Nanobody variants against TusB

Target, protein TusB from Pseudomonadota: MLHTLSVSPWHADIAAMLRLMEHGDDLVLLSDGVTAAIADGRFLEILQSAPITLYVLQDDVDARGLAGQIADSVGRVSYTDFVRLTVKHAGQLAW

Starting nanobody: EVQLVESGGGLVQAGGSLRLFCAASGFTFSNAVMAWLRQAPGKRREWVADILASLPPRYADSVKDRFTISRDNAKNTVSLQMNSLKPEDTAIYFCARGKPGTSYDSFKDEEGYAYWGQGTQVTVSS

The two are predicted to dock like this:
Amino acid sequence: MLHTLSVSPWHADIAAMLRLMEHGDDLVLLSDGVTAAIADGRFLEILQSAPITLYVLQDDVDARGLAGQIADSVGRVSYTDFVRLTVKHAGQLAW
Amino acid sequence: EVQLVESGGGLVQAGGSLRLFCAASGFTFSNAVMAWLRQAPGKRREWVADILASLPPRYADSVKDRFTISRDNAKNTVSLQMNSLKPEDTAIYFCARGKPGTSYDSFKDEEGYAYWGQGTQVTVSS
Repeated sequence: MLHTLSVSPWHADIAAMLRLMEHGDDLVLLSDGVTAAIADGRFLEILQSAPITLYVLQDDVDARGLAGQIADSVGRVSYTDFVRLTVKHAGQLAW
Repeated sequence: EVQLVESGGGLVQAGGSLRLFCAASGFTFSNAVMAWLRQAPGKRREWVADILASLPPRYADSVKDRFTISRDNAKNTVSLQMNSLKPEDTAIYFCARGKPGTSYDSFKDEEGYAYWGQGTQVTVSS
């Protein structure tokens, strides 16, 4: 399953997201959701404990001036890489 | 300090196989872009393959379907399985880590990499 988060983690049902995540799932942070990947942030710690691989869309990071604040441990992807993730998974779940 | 140490190089006959290993330390390995590049005598280093986390690996056209890059996050290692080797594969093979803070698409040439190993020689005889 490919998960996407496009809103601030403060406005998202993180508990519901975690309940639906399974090993082998990917999570891509988009739009305001990229703020969940800020280094040393509470949401980053929570998401990195889940059985998923975490990515952030670089264009959305750059648009918000956050490039220097995003943790190095989070994979940075282009729109082309995002498309490759959508092809990898049979289904998507937007948050 | 970032350290990358390659091993597994050697002399092999054309059509043969080799497996290269790269031991990594000094950084968060699991979501770093890791790659193999190679340098033949008198040539620039050329990108061979790379891998980021759970994304399918990418390969240069010249090695596609013959080489396989993989990573083991538990052991902090990257490997390159090289099958059906040809004399033109003769080169020094380098393990490399991508520059922090850049998107994955940026890593198809040597300018995208900030950290390098010492290299391991692969020689393919005809």

The site took in TusB strand residues Asp26, Thr53, Tyr55 and Arg76, helix residues Gln58, Asp81, Arg84, Leu85 and Lys88, and loop residues Ser73 and Ser78. The binder's CDR2 loop lay against target Tyr55 and Arg84, CDR3 ran past target Gln58, Arg76 and Asp81, and CDR1 reached target Ser73. Numbering is sequential along each chain and follows no antibody scheme.

All structures and outcomes here were computed; none came from an assay. Each trial applied its swaps to the working design, meaning the best binder sequence up to that point, and was judged against it.

Trial 1. With p.Leu52Phe and p.Ser103Trp, the binder's affinity was predicted to fall. Binder Leu52 in CDR2 had rested on target Tyr55, and binder Ser103 in CDR3 on target Gln58. The variant could not be placed reliably. Either aromatic ring may have crowded the interface, but their effects could not be separated. Neither swap was kept.

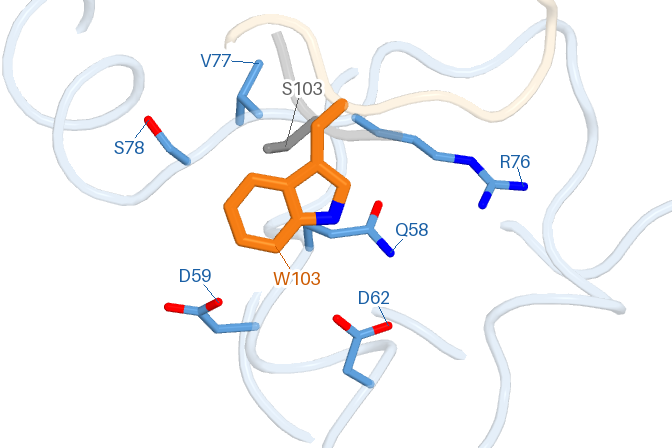
The p.Ser103Trp swap, with the old side chain in gray, the new one in orange, and target residues including Gln58, Arg76 and Ser78 in blue. Each close-up shows one of several predicted models, with close polar atoms joined by dashes; only those that persist from model to model count as bonds in the text.

Trial 2. The variant carrying p.Pro57Tyr and p.Tyr104Leu was modelled as a far weaker binder than the working design. Binder Pro57 in CDR2 had only grazed target Arg84, while binder Tyr104 in CDR3 had leaned on target Asp81 and hydrogen-bonded to target Arg76, backbone to backbone. No dependable complex emerged. Losing the proline's rigidity or the tyrosine's flat, polar ring could have been responsible, and both swaps were dropped.

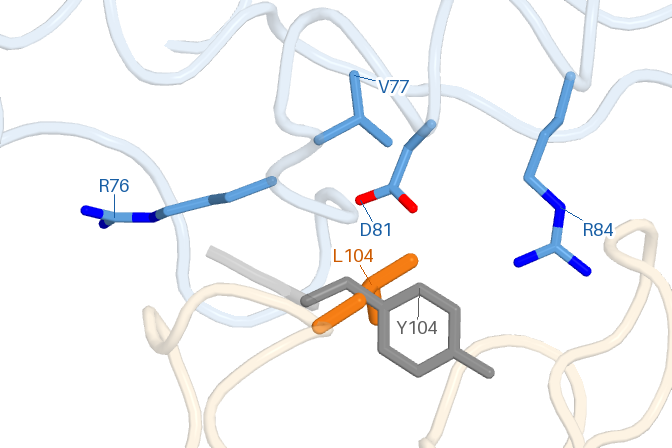
The p.Tyr104Leu swap beside target Arg76, Asp81 and Arg84.

Trial 3. For p.Ser103Tyr, the computed effect on binding was about neutral. The tyrosine kept the serine's contact with target Gln58 and also reached target Ser78. Elsewhere, binder Pro56 took over from binder Leu55 in packing against target Arg84, and binder Thr28 left target Ser73. Gains and losses may have cancelled, and the starting sequence remained the working design.

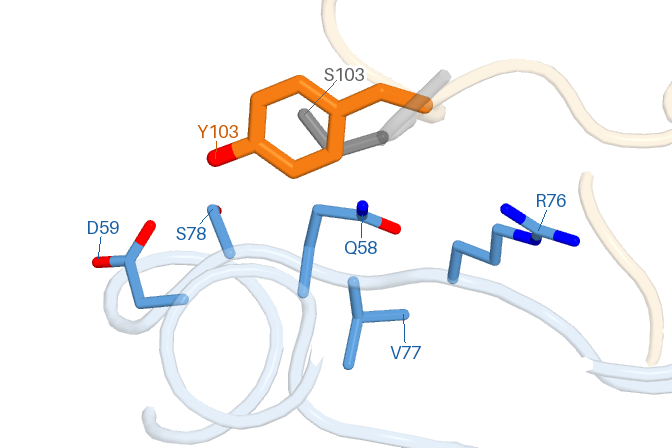
The p.Ser103Tyr swap near target Gln58, Arg76 and Ser78.

Trial 4. The prediction was that p.Tyr104His strengthened binding. Histidine still lay against target Asp81 and now hydrogen-bonded to it, although the backbone bond to target Arg76 disappeared. The backbone of binder Gly101 also gained a hydrogen bond to target Gln58. The shorter ring probably put a donor where the carboxylate could use it. His104 was carried forward.

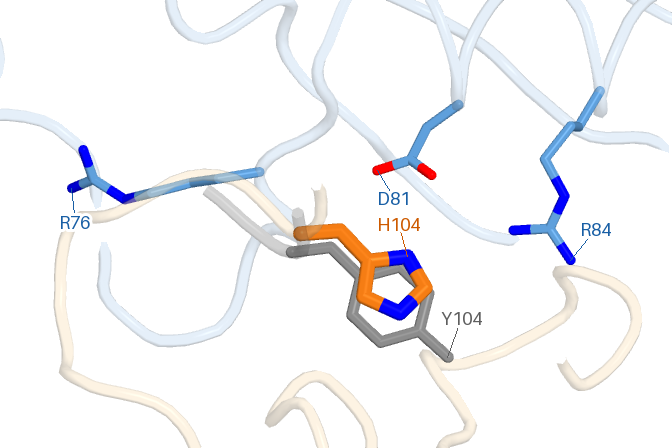
The p.Tyr104His swap with target Arg76, Asp81 and Arg84.

Trial 5. Here p.Ala53Pro with p.Asp105Tyr sharply lowered predicted binding. Binder Ala53 in CDR2 had touched target Tyr55. Binder Asp105 in CDR3 had hydrogen-bonded to target Ser78 and contacted target Thr80, close to the negative charge of target Asp81. The variant's placement was uncertain. Proline may have distorted CDR2, or tyrosine may have cost more in fit than it saved in repulsion. Both were discarded.

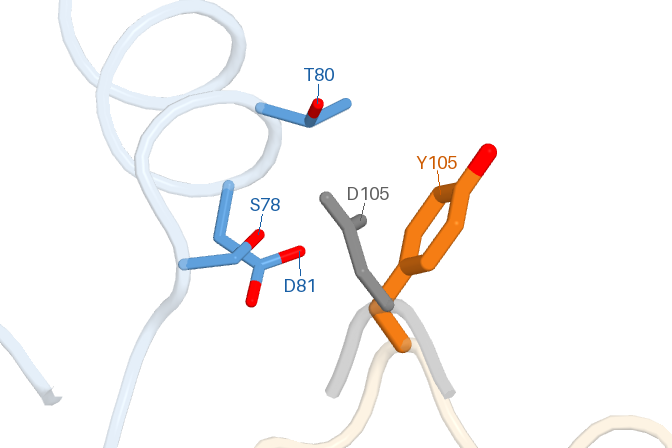
The p.Asp105Tyr swap beside target Ser78, Thr80 and Asp81.

Trial 6. With p.Ser54Tyr in the binder, affinity was expected to fall steeply. This CDR2 serine had hydrogen-bonded to target Asp26, Tyr55 and Lys88, with its backbone also engaging the latter two, and had nestled against target Thr53. No convincing complex formed with tyrosine, whose ring was probably too large for this polar niche. Serine stayed.

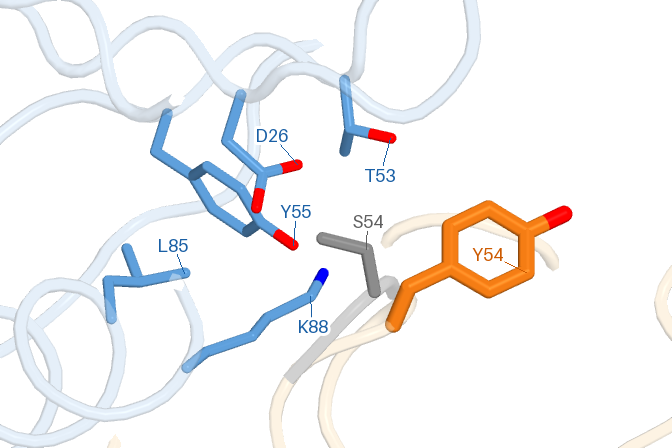
The p.Ser54Tyr swap among target Asp26, Thr53, Tyr55 and Lys88.

Trial 7. The p.Gly101Arg variant was much the same as the working design in predicted binding. This CDR3 position traded its backbone hydrogen bond to target Gln58 for packing against target Arg76. That brought two positive charges together, perhaps offsetting the added contact. The swap was not kept.

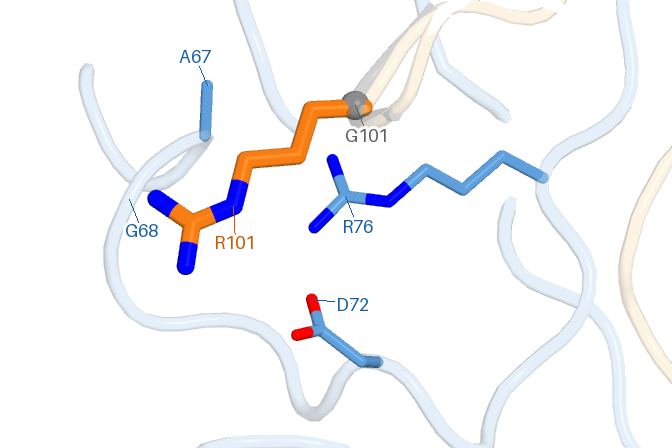
The p.Gly101Arg swap near target Asp72 and Arg76.

Trial 8. For p.Ser103Tyr, now next to binder His104, the computed effect on binding was unfavorable. Serine had touched target Gln58 and Ser78, whereas tyrosine only brushed the latter. Binder His104 lost its hydrogen bond to target Asp81, and binder Asp105 its packing against target Ser78. A swap that had been neutral in trial 3 thus seemed to disturb the histidine's arrangement, and it was set aside.

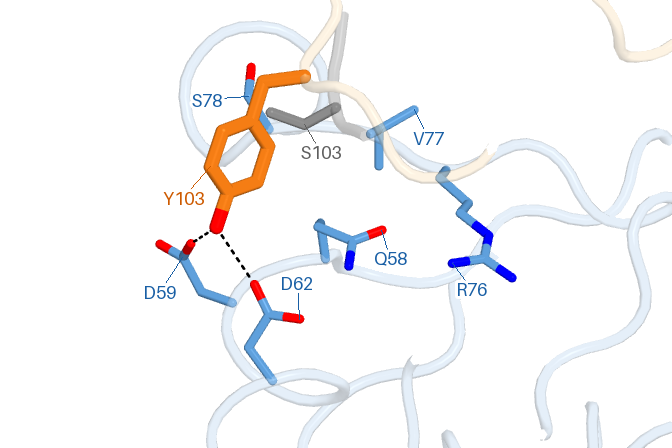
The p.Ser103Tyr swap with target Gln58, Asp59, Arg76 and Ser78.

Trial 9. The prediction was that p.Asp-free packing aside, p.Ser54Leu weakened binding.

Leucine had no side-chain group to replace the serine's hydrogen bonds to target Asp26, Tyr55 and Lys88, and the variant had no reliable placement. As with tyrosine, a bulkier residue appeared ill suited to the niche. Serine was again retained.

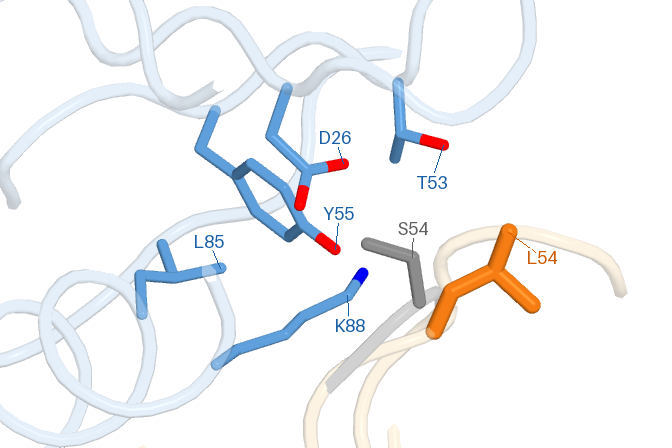
The p.Ser54Leu swap among target Asp26, Tyr55, Leu85 and Lys88.

Trial 10. Here p.Asn31Gln with p.Leu52Ile lowered modelled binding. In CDR1, glutamine still touched target Ser73 but lost the asparagine's hydrogen bond to its backbone. Isoleucine only skimmed target Tyr55 and Arg76, where leucine had packed against the tyrosine, and binder Leu55 lost its backbone bond to target Tyr55. Branching near the backbone may have shifted CDR2, though neither swap was tested alone. Both were dropped.

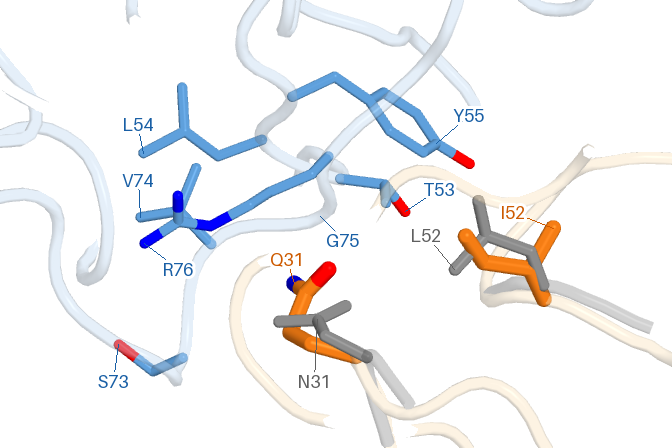
The p.Asn31Gln and p.Leu52Ile swaps near target Tyr55, Ser73 and Arg76.

Trial 11. With p.Arg58Glu, affinity was predicted to hold roughly steady. Binder Arg58 in CDR2 had lain against target Arg84 despite their like charges, and glutamate kept the contact while forming a salt bridge. The contacts did not explain why this brought no gain, although salt bridges exposed to water often contribute little. Arginine stayed.

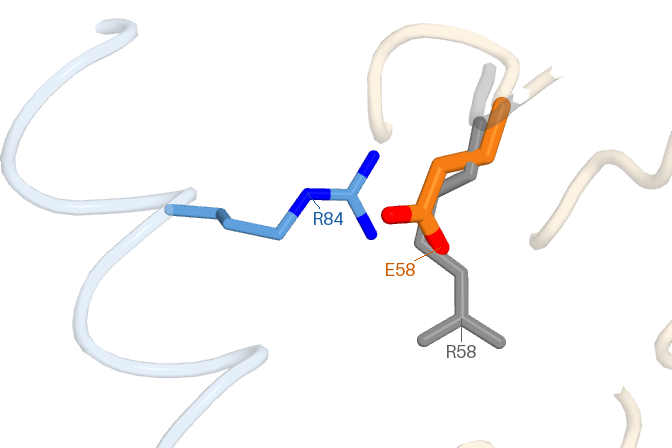
The p.Arg58Glu swap beside target Arg84.

Trial 12. The p.Ala53Leu variant was modelled as a stronger binder than the working design. Alanine had reached only target Tyr55, while leucine also covered target Thr53. The wider nonpolar contact apparently outweighed losses elsewhere: hydrogen bonds from binder Asn31 to target Ser73 and from binder Gly101 to target Gln58, and packing of binder Leu55 against target Arg84. Leu53 joined His104 in the working design.

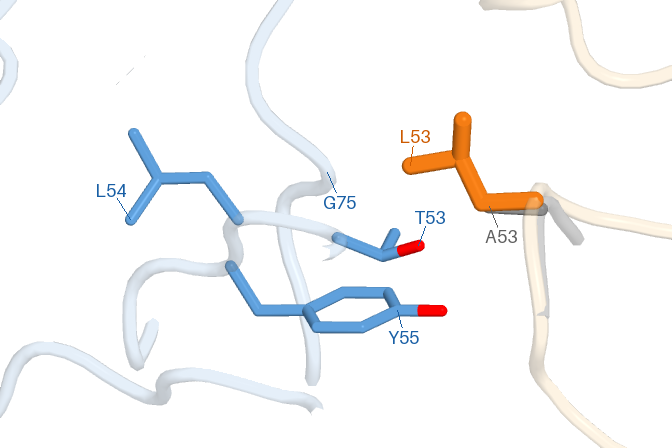
The p.Ala53Leu swap with target Thr53, Tyr55 and Gly75.

Trial 13. For p.Leu55Gln, the computed effect on binding was strongly unfavorable. This CDR2 leucine had sat against target Tyr55, Asp81 and Leu85, its backbone hydrogen-bonded to the tyrosine. Glutamine gave no trustworthy complex, plausibly because a polar amide suited that partly hydrophobic patch poorly. Leucine was retained.

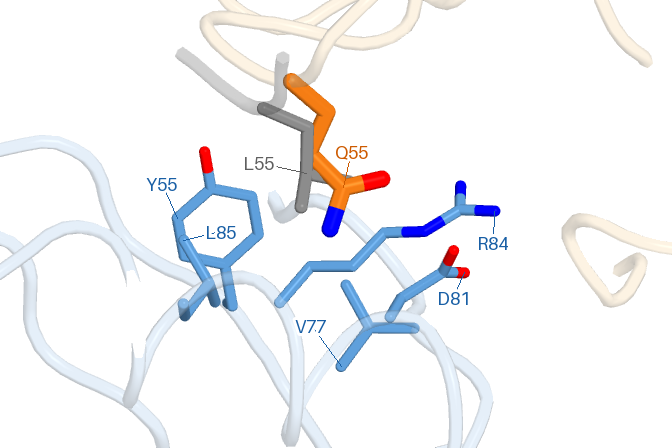
The p.Leu55Gln swap among target Tyr55, Asp81, Arg84 and Leu85.

Trial 14. The prediction was that p.Leu53Ile with p.Ser54Thr greatly weakened binding. Isoleucine still covered target Thr53 and Tyr55, and threonine preserved the hydrogen bonds to target Asp26, Tyr55 and Lys88, so the contacts left the drop unexplained. Adjacent beta-branched residues might have strained the loop. Neither swap was kept.

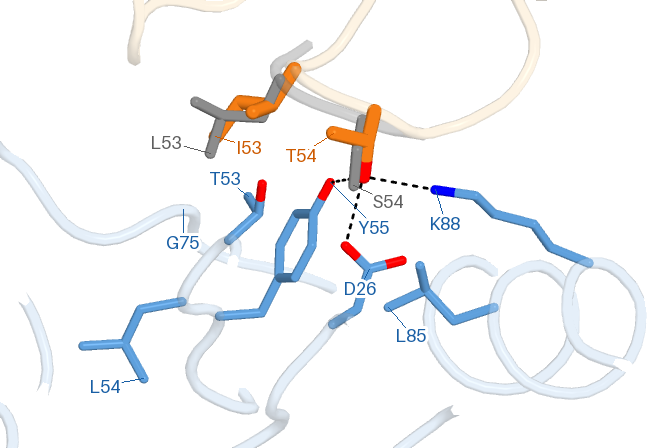
The p.Leu53Ile and p.Ser54Thr swaps near target Asp26, Thr53, Tyr55 and Lys88.

Trial 15. Here p.Asn31Lys with p.Thr102Val raised predicted binding. Lysine had less contact with target Ser73 than asparagine had, and valine in CDR3, like threonine, hardly met target Arg76. Nearby, binder Pro100 settled against target Asp72 and the backbone of binder Gly101 bonded to target Arg76, while binder Asp105 lost its hydrogen bond to target Ser78. The gain may have come indirectly through a repositioned CDR3, but could not be assigned to either swap. Both were carried forward.

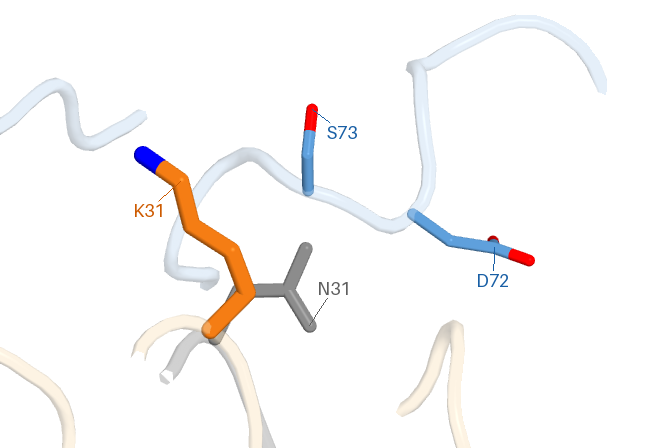
The p.Asn31Lys swap beside target Asp72 and Ser73.

Trial 16. With p.Leu55Ile and p.Arg58Gly, affinity was expected to fall a long way. Isoleucine added contact with target Val77 and Arg84 but lost the backbone bond to target Tyr55. Glycine removed a like charge near target Arg84 and scarcely touched it. Binder Asp50 gained a salt bridge to that arginine, binder Pro56 met target Lys88, and binder Asp105 regained its bond to target Ser78. However, binder Pro56 and Pro57 lost their backbone bonds to target Arg84, and binder Ser54 its packing against target Thr53. The CDR2 backbone bonds may have mattered more than the additions. The pair was rejected.

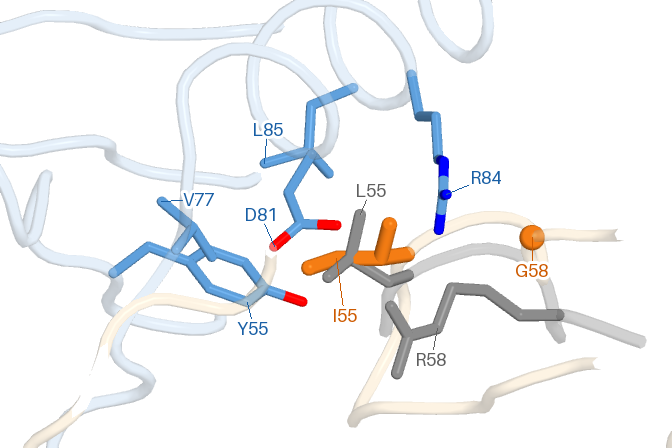
The p.Leu55Ile and p.Arg58Gly swaps with target Tyr55, Val77, Arg84 and Leu85.

Trial 17. The p.Pro56Gly variant was computed to be a far weaker binder than the working design. Glycine kept the backbone bond to target Arg84, but neighboring binder Leu55 shifted its packing from target Tyr55 to that arginine. Proline's rigidity had probably helped hold CDR2 in shape, and it was retained.

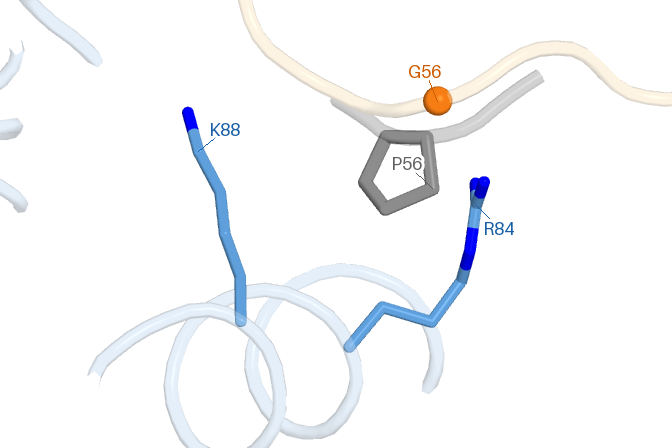
The p.Pro56Gly swap near target Arg84 and Lys88.

The best design overall came from trial 15 and carried p.Asn31Lys, p.Ala53Leu, p.Thr102Val and p.Tyr104His. It was predicted to bind far better than the start, with moderate confidence in the modelled interface.

Final nanobody: EVQLVESGGGLVQAGGSLRLFCAASGFTFSKAVMAWLRQAPGKRREWVADILLSLPPRYADSVKDRFTISRDNAKNTVSLQMNSLKPEDTAIYFCARGKPGVSHDSFKDEEGYAYWGQGTQVTVSS

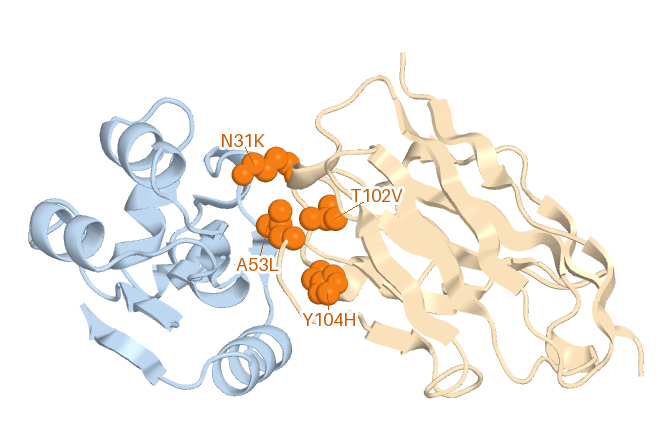
The whole final complex, with TusB in pale blue, the binder in pale orange, and side chains that differ from the start as orange spheres.

The predictions favored an interface carried by binder CDR2: leucine at 53 to cover target Thr53 and Tyr55, a small serine at 54 to bond with target Asp26, Tyr55 and Lys88, leucine at 55 against target Tyr55 and Leu85, and a rigid proline at 56 with its backbone bonded to target Arg84. In CDR3 they favored histidine at 104 as a partner for target Asp81, with a small serine beside it at 103. Binder Lys31 and Val102 were supported only as a pair. The predictions argued against bulk at binder position 54, a polar amide at 55, flexibility at 56, and the combinations that brought beta-branched residues into positions 52 to 55. New salt bridges to target Arg84 came with no predicted gain, so preserving the shape and backbone hydrogen bonds of CDR2 appeared to matter more than matching that charge.